Researcher: The target is the ribonuclease P protein component from Betaproteobacteria: MNSRGPVADSGRLGFGRAFRLLRPQEFAAVFSARRTSRGTRFVLHYKENGLPHPRLGLVIPKKLARTAVLRNAIKRQAREAFRLNRPGLPAFDLVLRLVQPVTLGEKSDWRVEIGELFGRFVTAGHKKPVADGREGNSA

The starting nanobody, numbered sequentially rather than by an antibody scheme: QVQLVESGGGLVQVGGSLRLSCVVSGSDEIIYLMGWYRQAPGKRREMVADIFADGSTEYAGSVKGRFTISRDNAKKTSYLQMNNVKPEDTGVYYCRLALSRSYWGQGTQVTVSS

This is the structural model for those sequences.
Amino acid sequence: MNSRGPVADSGRLGFGRAFRLLRPQEFAAVFSARRTSRGTRFVLHYKENGLPHPRLGLVIPKKLARTAVLRNAIKRQAREAFRLNRPGLPAFDLVLRLVQPVTLGEKSDWRVEIGELFGRFVTAGHKKPVADGREGNSA
Amino acid sequence: QVQLVESGGGLVQVGGSLRLSCVVSGSDEIIYLMGWYRQAPGKRREMVADIFADGSTEYAGSVKGRFTISRDNAKKTSYLQMNNVKPEDTGVYYCRLALSRSYWGQGTQVTVSS
């Protein structure tokens, strides 16, 4: 029986290094494909990647999210949404880019928009239900 | 095993209309994304339209308002309705789809004559 040590992590949807775009050339490759899905505050760039799984990159310009608290909140929401949708996403490199100024007061709106952008790619059997009035949201 | 068959290409007069079809066979997988690309003589292959699993669409600026992509999931078919065609729409049109990985058709020629 080949199990990873304690199997505590096998049931969790993680966001490990394999699922991230880290290198500038990886981002550039996605942008050069010129395929976008536009929301109000975000644009999702996408490109097929040839891997057995999707990957996520984030572009959150300081001029649009001025504090580290704000930028980290956006990153957390995006990574959580990606992690939860990953089983249903095709094998694409996906870059979520913030394109309008935002505030922490808009956090539930970001969450809904980010979920909708990923949801365009996700089959109905793997979609997380849209959480209108999601209870207990905390950073 | 996955096969994509484009049809509906041909000669069309400027200002006319043409409807391309792409039928997918050899897979029961859910189709996440269906798209149409084109390649004009001497140019790179370019995206024309994408239709997502939820039915929403994206278009290249050069065709927006003139072309419409649609899909029939029961028939595993994508359609590209081309209206008010222009000479610059001439080229080979390719169906593209994403299942667990990306697939391309062999292409269908569209020629716009004046």

Modeller: All the structures and binding outcomes here are computational estimates, and none has been measured.

Researcher: Is the Y32M+F52I+R96Y variant better, worse or a tie against the starting design?

Modeller: Worse, by prediction, with no reliable pose. In the starting binder, Tyr32 of CDR1 rests on the target's Pro90 and Thr123, Phe52 of CDR2 lies against Tyr46, Arg120 and Phe121, and Arg96 of CDR3 forms a salt bridge with Glu48. Two rings and a charge go at once, so the blame can't be assigned. The starting design remains the parent.

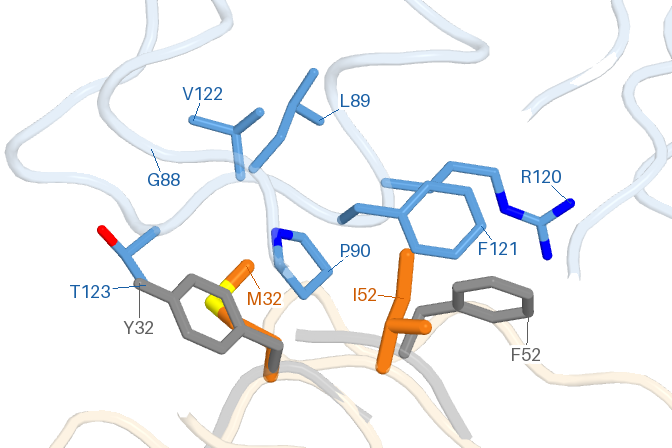
Y32M and F52I overlaid on the parent's pose near target Pro90, Arg120 and Phe121, with old side chains gray, new ones orange and target residues blue. These views use one predicted model apiece and draw its polar contacts as dashes; the description keeps to bonds found in a majority of the models.

Researcher: How does D50F+F52L+D54T affect recognition of the target?

Modeller: Predicted recognition suffers, and the model can't place the binder with confidence. In the parent's CDR2, Asp50 makes a salt bridge to target Arg35 and a hydrogen bond to Tyr46, neither of which a phenylalanine side chain can supply. That may matter, but the binder's Phe52 and Asp54, both against target Arg120, change too.

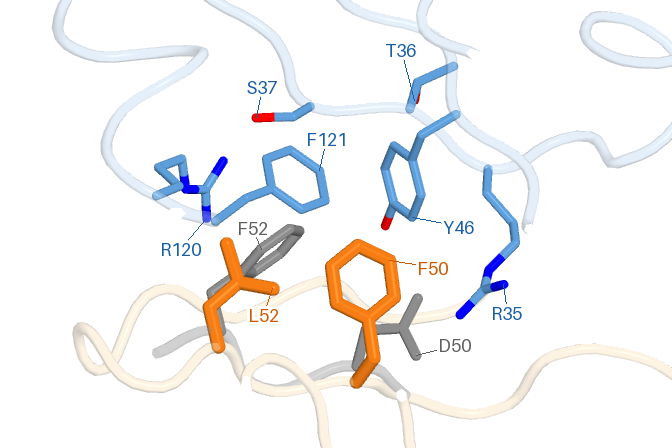
D50F and F52L overlaid on the parent's pose near target Arg35, Tyr46 and Phe121.

Researcher: What affinity change is expected for D54V+R96K+S100Y?

Modeller: A predicted decrease, again without a dependable pose. Valine removes a negative charge beside target Arg120. Lysine keeps the positive charge facing target Glu48 but alters its geometry, and tyrosine adds bulk in CDR3 where serine only grazes target Ala91. Any of these could contribute.

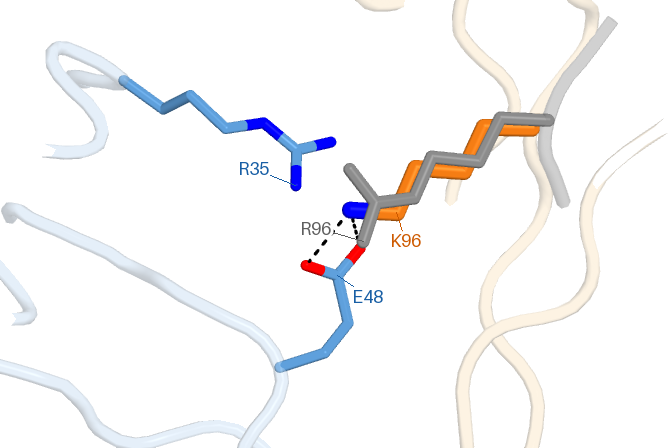
R96K beside target Arg35 and Glu48.

Researcher: How would you tag Y32A+T57N+E58D?

Modeller: Worse, as modelled, and no convincing complex forms. Alanine strips away the ring resting on target Pro90 and Thr123. In CDR2, the parent's Glu58 touches target Ser37 and pairs with Arg120, which the shorter aspartate may struggle to reach. The binder's Thr57 has only marginal contact, but its substitution isn't tested separately.

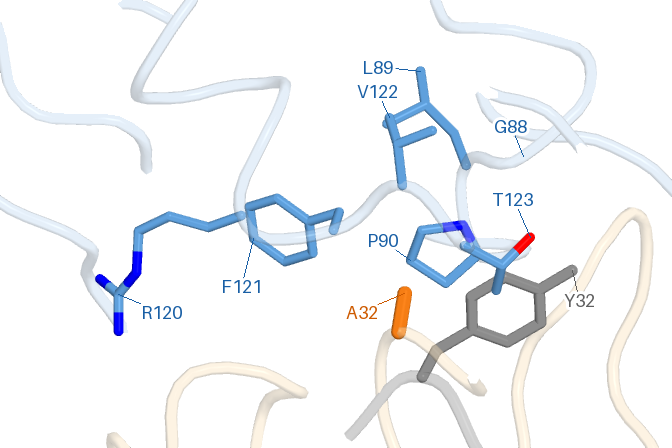
Y32A near target Pro90, Phe121 and Thr123.

Researcher: Can you help me understand what Y32N+L33F+A53Y does to recognition?

Modeller: It is predicted to suffer, with the pose left uncertain. The parent's Leu33 sits against target Phe92, and its Ala53 makes a backbone-to-backbone hydrogen bond with Arg120. Large rings could crowd both spots, while asparagine offers less nonpolar surface than the binder's Tyr32. The parent is unchanged.

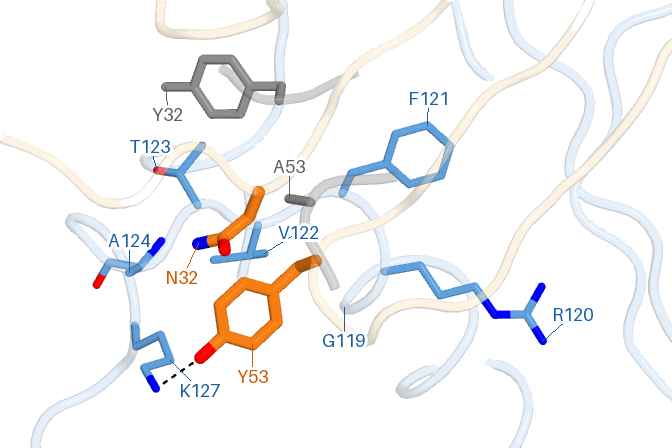
A53Y and Y32N near target Arg120, Phe121 and Thr123.

Researcher: What should A53G+E58W+S100R do to affinity?

Modeller: An increase is predicted, and the binder shifts position. Its residue 58 gives up target Ser37 and the Arg120 salt bridge; as tryptophan, it lies against Arg34 and Arg35 and hydrogen-bonds to the Arg34 backbone. A broad aromatic ring suits arginine's long chain and flat charged end.

The binder's Gly53 has no stable contact, and Arg100 only brushes the target. Elsewhere, binder Ser56 loses its hydrogen bond to target Arg120, while Asp54 gains a salt bridge there and framework Tyr37 bonds to Glu48. Credit can't be divided among the three substitutions, which all carry into the new parent.

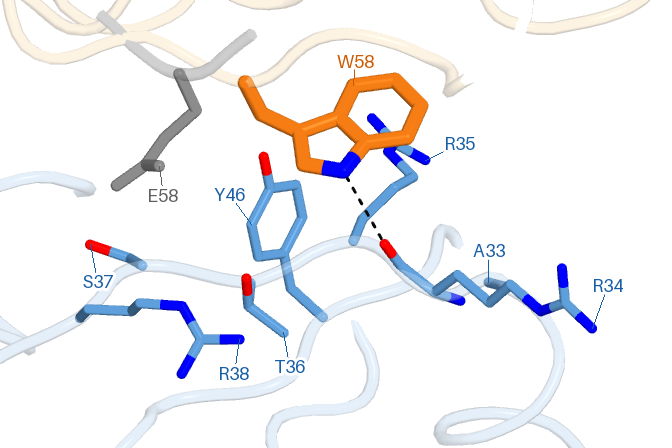
E58W beside target Arg34, Arg35 and Ser37.

Researcher: Better, worse or tie for Y32M alone?

Modeller: A predicted tie. In this parent, Tyr32 lies on target Val122, Thr123 and Ala124, whereas methionine touches Phe121, Val122 and Thr123. A flexible nonpolar chain seems able to stand in for the ring. The parent keeps tyrosine.

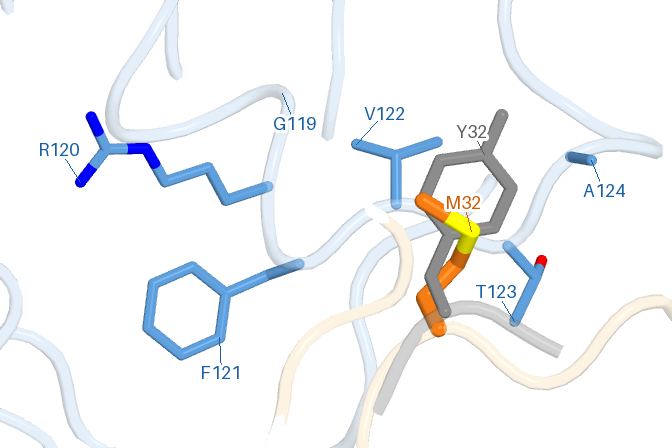
Y32M beside target Phe121, Val122, Thr123 and Ala124.

Researcher: What is the effect of R100L on recognition?

Modeller: Predicted recognition suffers badly, and no trustworthy pose remains. The binder's Arg100 only skims target Pro52, Pro90 and Ala91, so its contacts don't explain a loss this large. Arginine stays.

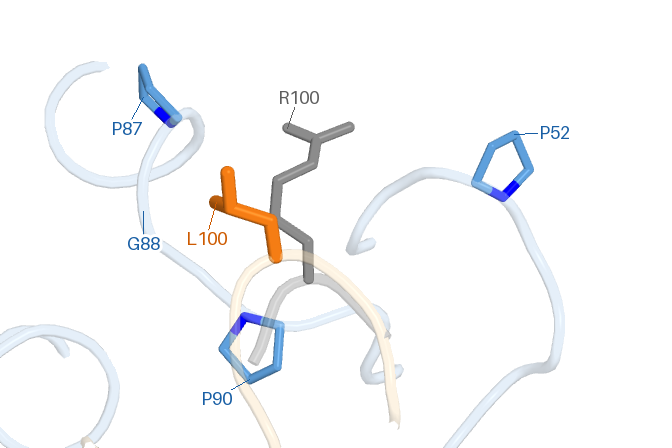
R100L near target Pro52 and Pro90.

Researcher: And the expected affinity change for I30R+D54N+L99A?

Modeller: A large predicted increase, with another shift in pose. The binder's residue 54 trades its salt bridge to target Arg120 for a backbone-to-backbone hydrogen bond, still resting against that arginine. In CDR1, Ile30 has a backbone bond to target Ala124, whereas Arg30 just grazes Val122. In CDR3, Leu99 presses on target Thr123, whereas Ala99 hardly reaches Pro90.

Meanwhile, binder Tyr32 gains target Leu89 and Pro90, and Trp58 gains Thr36, though Leu33 leaves Phe121 and Tyr37 loses its bond to Glu48. I infer that the benefit lies in how the whole binder settles. This variant becomes the parent.

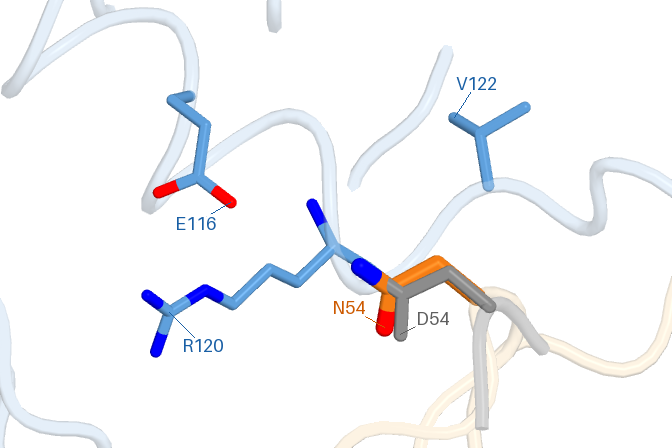
D54N near target Glu116, Arg120 and Val122, with the earlier binder overlaid on the variant's pose.

Researcher: Which tag goes on G53A+W58E+A99L?

Modeller: Much worse, by prediction. All three restore starting residues, and the pose moves. The binder's Glu58 regains target Ser37 and the Arg120 salt bridge and bonds to the Arg38 backbone, but tryptophan's contacts along Arg34 to Thr36 vanish. Binder Ala53 keeps glycine's backbone bond to target Arg120 and adds packing on Phe121 to Thr123, while Leu99 finds no lasting contact.

Binder Tyr32, Met47 and Asp50 also lose packing on target Phe121, Arg35 and Tyr46, respectively. The new contacts apparently don't compensate, so the parent stands.

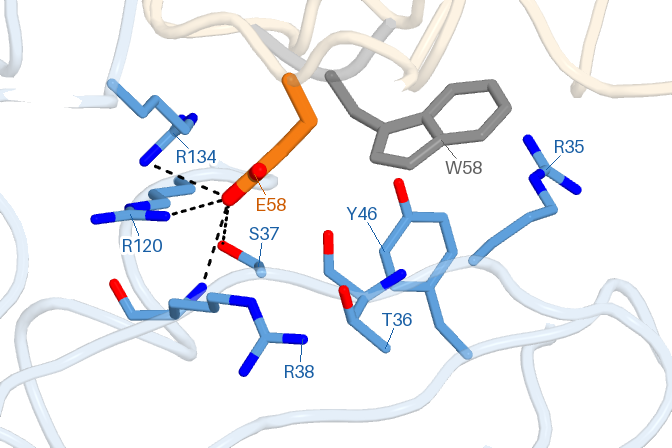
W58E near target Arg35, Ser37, Arg38 and Arg120.

Researcher: How well is the target recognised with Y32M on the current parent?

Modeller: Essentially as well as before, in the model. Tyrosine and methionine both cover target Gly88, Leu89, Pro90 and Phe121, although the pose shifts and binder Leu33 loses touch with target Tyr46. This largely nonpolar patch seems to need coverage more than aromaticity. Tyrosine is retained.

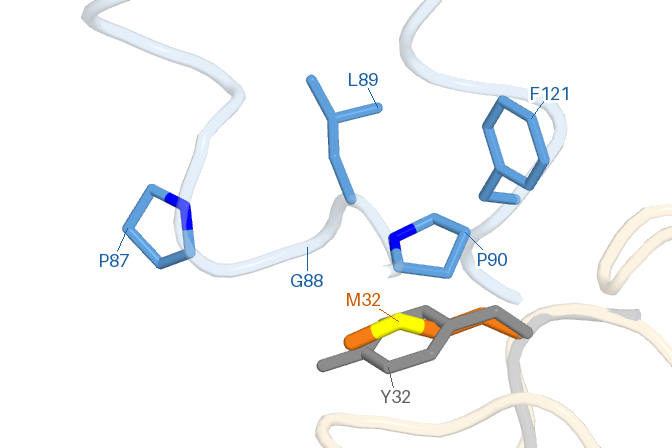
Y32M beside target Gly88, Leu89, Pro90 and Phe121.

Researcher: Which way should affinity move with I31T+Y59F+A99V?

Modeller: Sharply down, the prediction says. The binder's residues 31 and 99 touch the target only lightly before and after, and residue 59 has no steady contact either way. But the pose shifts, and binder Tyr32 comes off target Gly88, Leu89 and Pro90. That may explain the drop, despite binder Tyr37 regaining its bond to target Glu48.

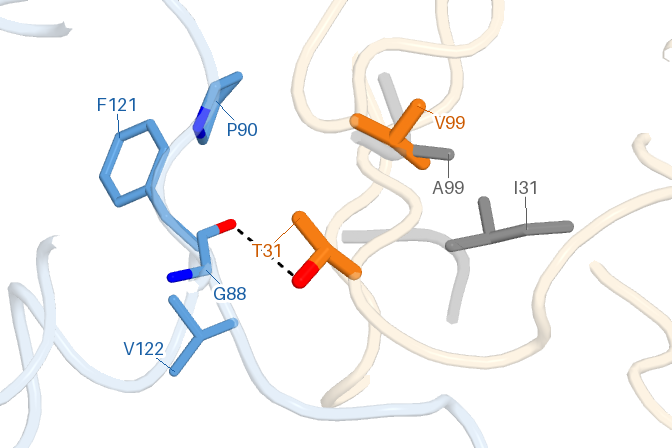
I31T and A99V near target Pro90, Phe121 and Val122, with the earlier binder overlaid on the variant's pose.

Researcher: What's your tag for G53Y+N54Q+T57K?

Modeller: Predicted to be much worse, with no credible pose. The parent's Gly53 and Asn54 both hydrogen-bond to the backbone of target Arg120, and larger side chains might obstruct that close approach. Lysine replaces a threonine that has no steady contact, but adds positive charge facing an arginine-rich target. These effects can't be separated.

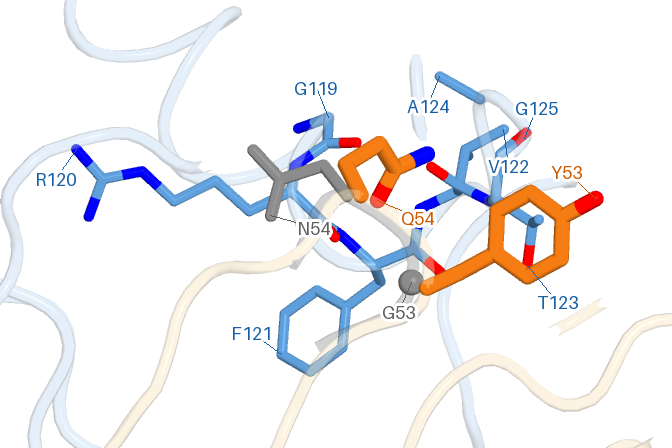
G53Y and N54Q overlaid on the parent's pose near target Arg120, Phe121 and Val122.

Researcher: I wonder how D50P affects recognition.

Modeller: It falls steeply in the model, which no longer settles on a pose. The binder's Asp50 pairs with target Arg35, and both hydrogen-bonds to and rests against Tyr46. Proline offers neither charge nor a hydrogen-bonding side chain, and may also distort the binder's strand, so the loss needn't come from the contacts alone.

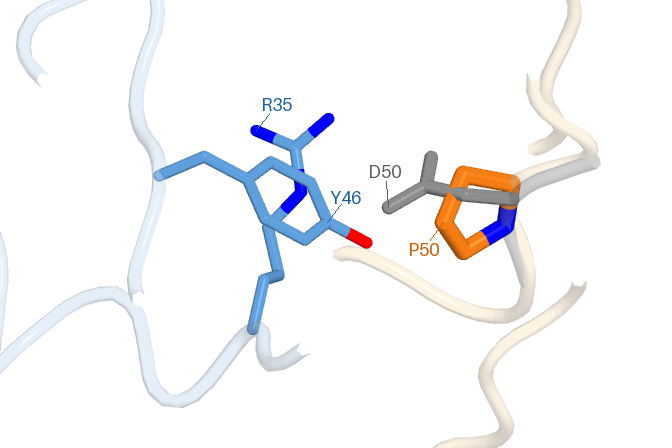
D50P overlaid on the parent's pose beside target Arg35 and Tyr46.

Researcher: What change in affinity do you expect from L33F+N54F+S56A?

Modeller: A large predicted decrease, without a reliable pose. The parent's Leu33 fits against target Tyr46 and Phe92, and its Asn54 lies close on Arg120, so phenylalanine may be too bulky at either site. Binder Ser56 only brushes that arginine, making it a less obvious suspect.

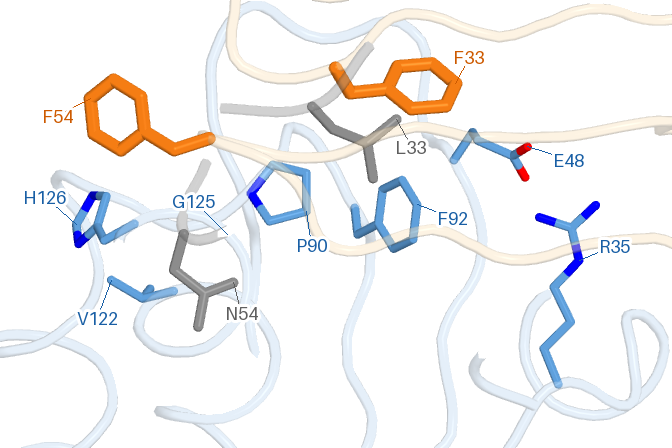
L33F and N54F near target Arg35, Phe92 and Val122.

Researcher: Is L33I better, worse or a tie?

Modeller: Much worse, as computed, and the binder can't be placed confidently. Isoleucine matches leucine in size and nonpolar character but branches closer to the backbone. That suggests the fit against target Tyr46 and Phe92 depends on shape. The parent keeps leucine.

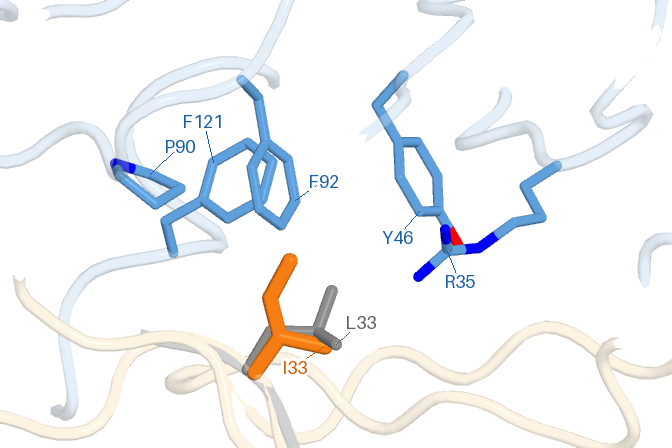
L33I overlaid on the parent's pose near target Tyr46 and Phe92.

Researcher: What does R96L do to recognition?

Modeller: Predicted recognition improves. The binder's residue 96 loses its salt bridge with target Glu48 but still packs against it, and binder Ser102 gains contact there too. In the starting design, Arg96 also sits near target Arg35, so removing a positive charge may ease repulsion, though that is an inference. Leucine is carried forward.

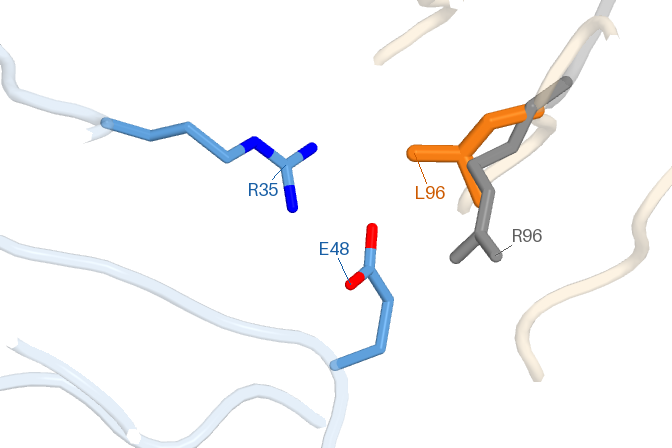
R96L beside target Arg35 and Glu48.

Researcher: Which design comes out best overall?

Modeller: That last variant, which carries I30R+A53G+D54N+E58W+R96L+L99A+S100R. It has a confidently modelled interface and is predicted to bind far better than the starting design.

Its sequence is: QVQLVESGGGLVQVGGSLRLSCVVSGSDERIYLMGWYRQAPGKRREMVADIFGNGSTWYAGSVKGRFTISRDNAKKTSYLQMNNVKPEDTGVYYCLLAARRSYWGQGTQVTVSS

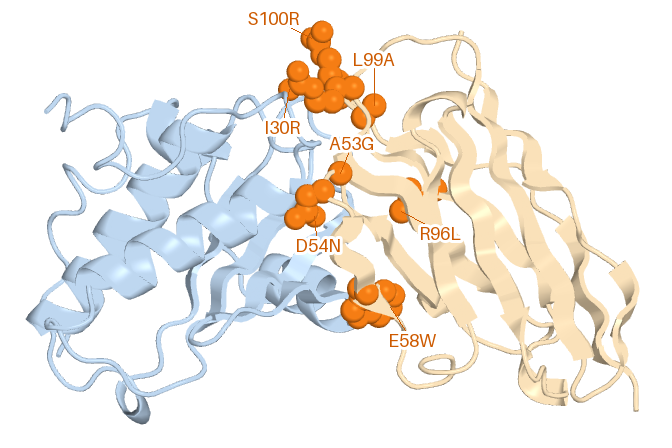
The whole final complex, with the target pale blue, the binder pale orange and side chains that differ from the start as orange spheres.

Researcher: What does this target want from a binder?

Modeller: The predictions favor a CDR2 that holds the target's arginines in several ways. The binder's Asp50 supplies a negative charge for Arg35 and a hydrogen bond for Tyr46. Its Phe52 ring lies against Ser37, Tyr46, Arg120 and Phe121, its compact Gly53 and Asn54 meet the Arg120 backbone, and its Trp58 covers Arg34 to Thr36. The glycine, asparagine and tryptophan arrive in combinations, so their individual worth is uncertain.

In CDR1, the predictions favor tyrosine or methionine at 32 for the patch around target Pro90, and leucine at 33 for Tyr46 and Phe92. In CDR3, they prefer leucine to arginine at 96, which joins binder Ser102 and Trp104 against target Glu48. Binder Ala98 on target Phe92 and Met47 on Arg35 complete the interface, and Arg100 is worth keeping despite its slight contact.

They argue against isoleucine at binder position 33, proline at 50 and leucine at 100, each costly alone, and more tentatively against large rings at 33, 53 and 54. Nor do they reward every salt bridge: the best design does without the starting ones to target Glu48 and Arg120, relying there on close packing and, at Arg120, backbone hydrogen bonds.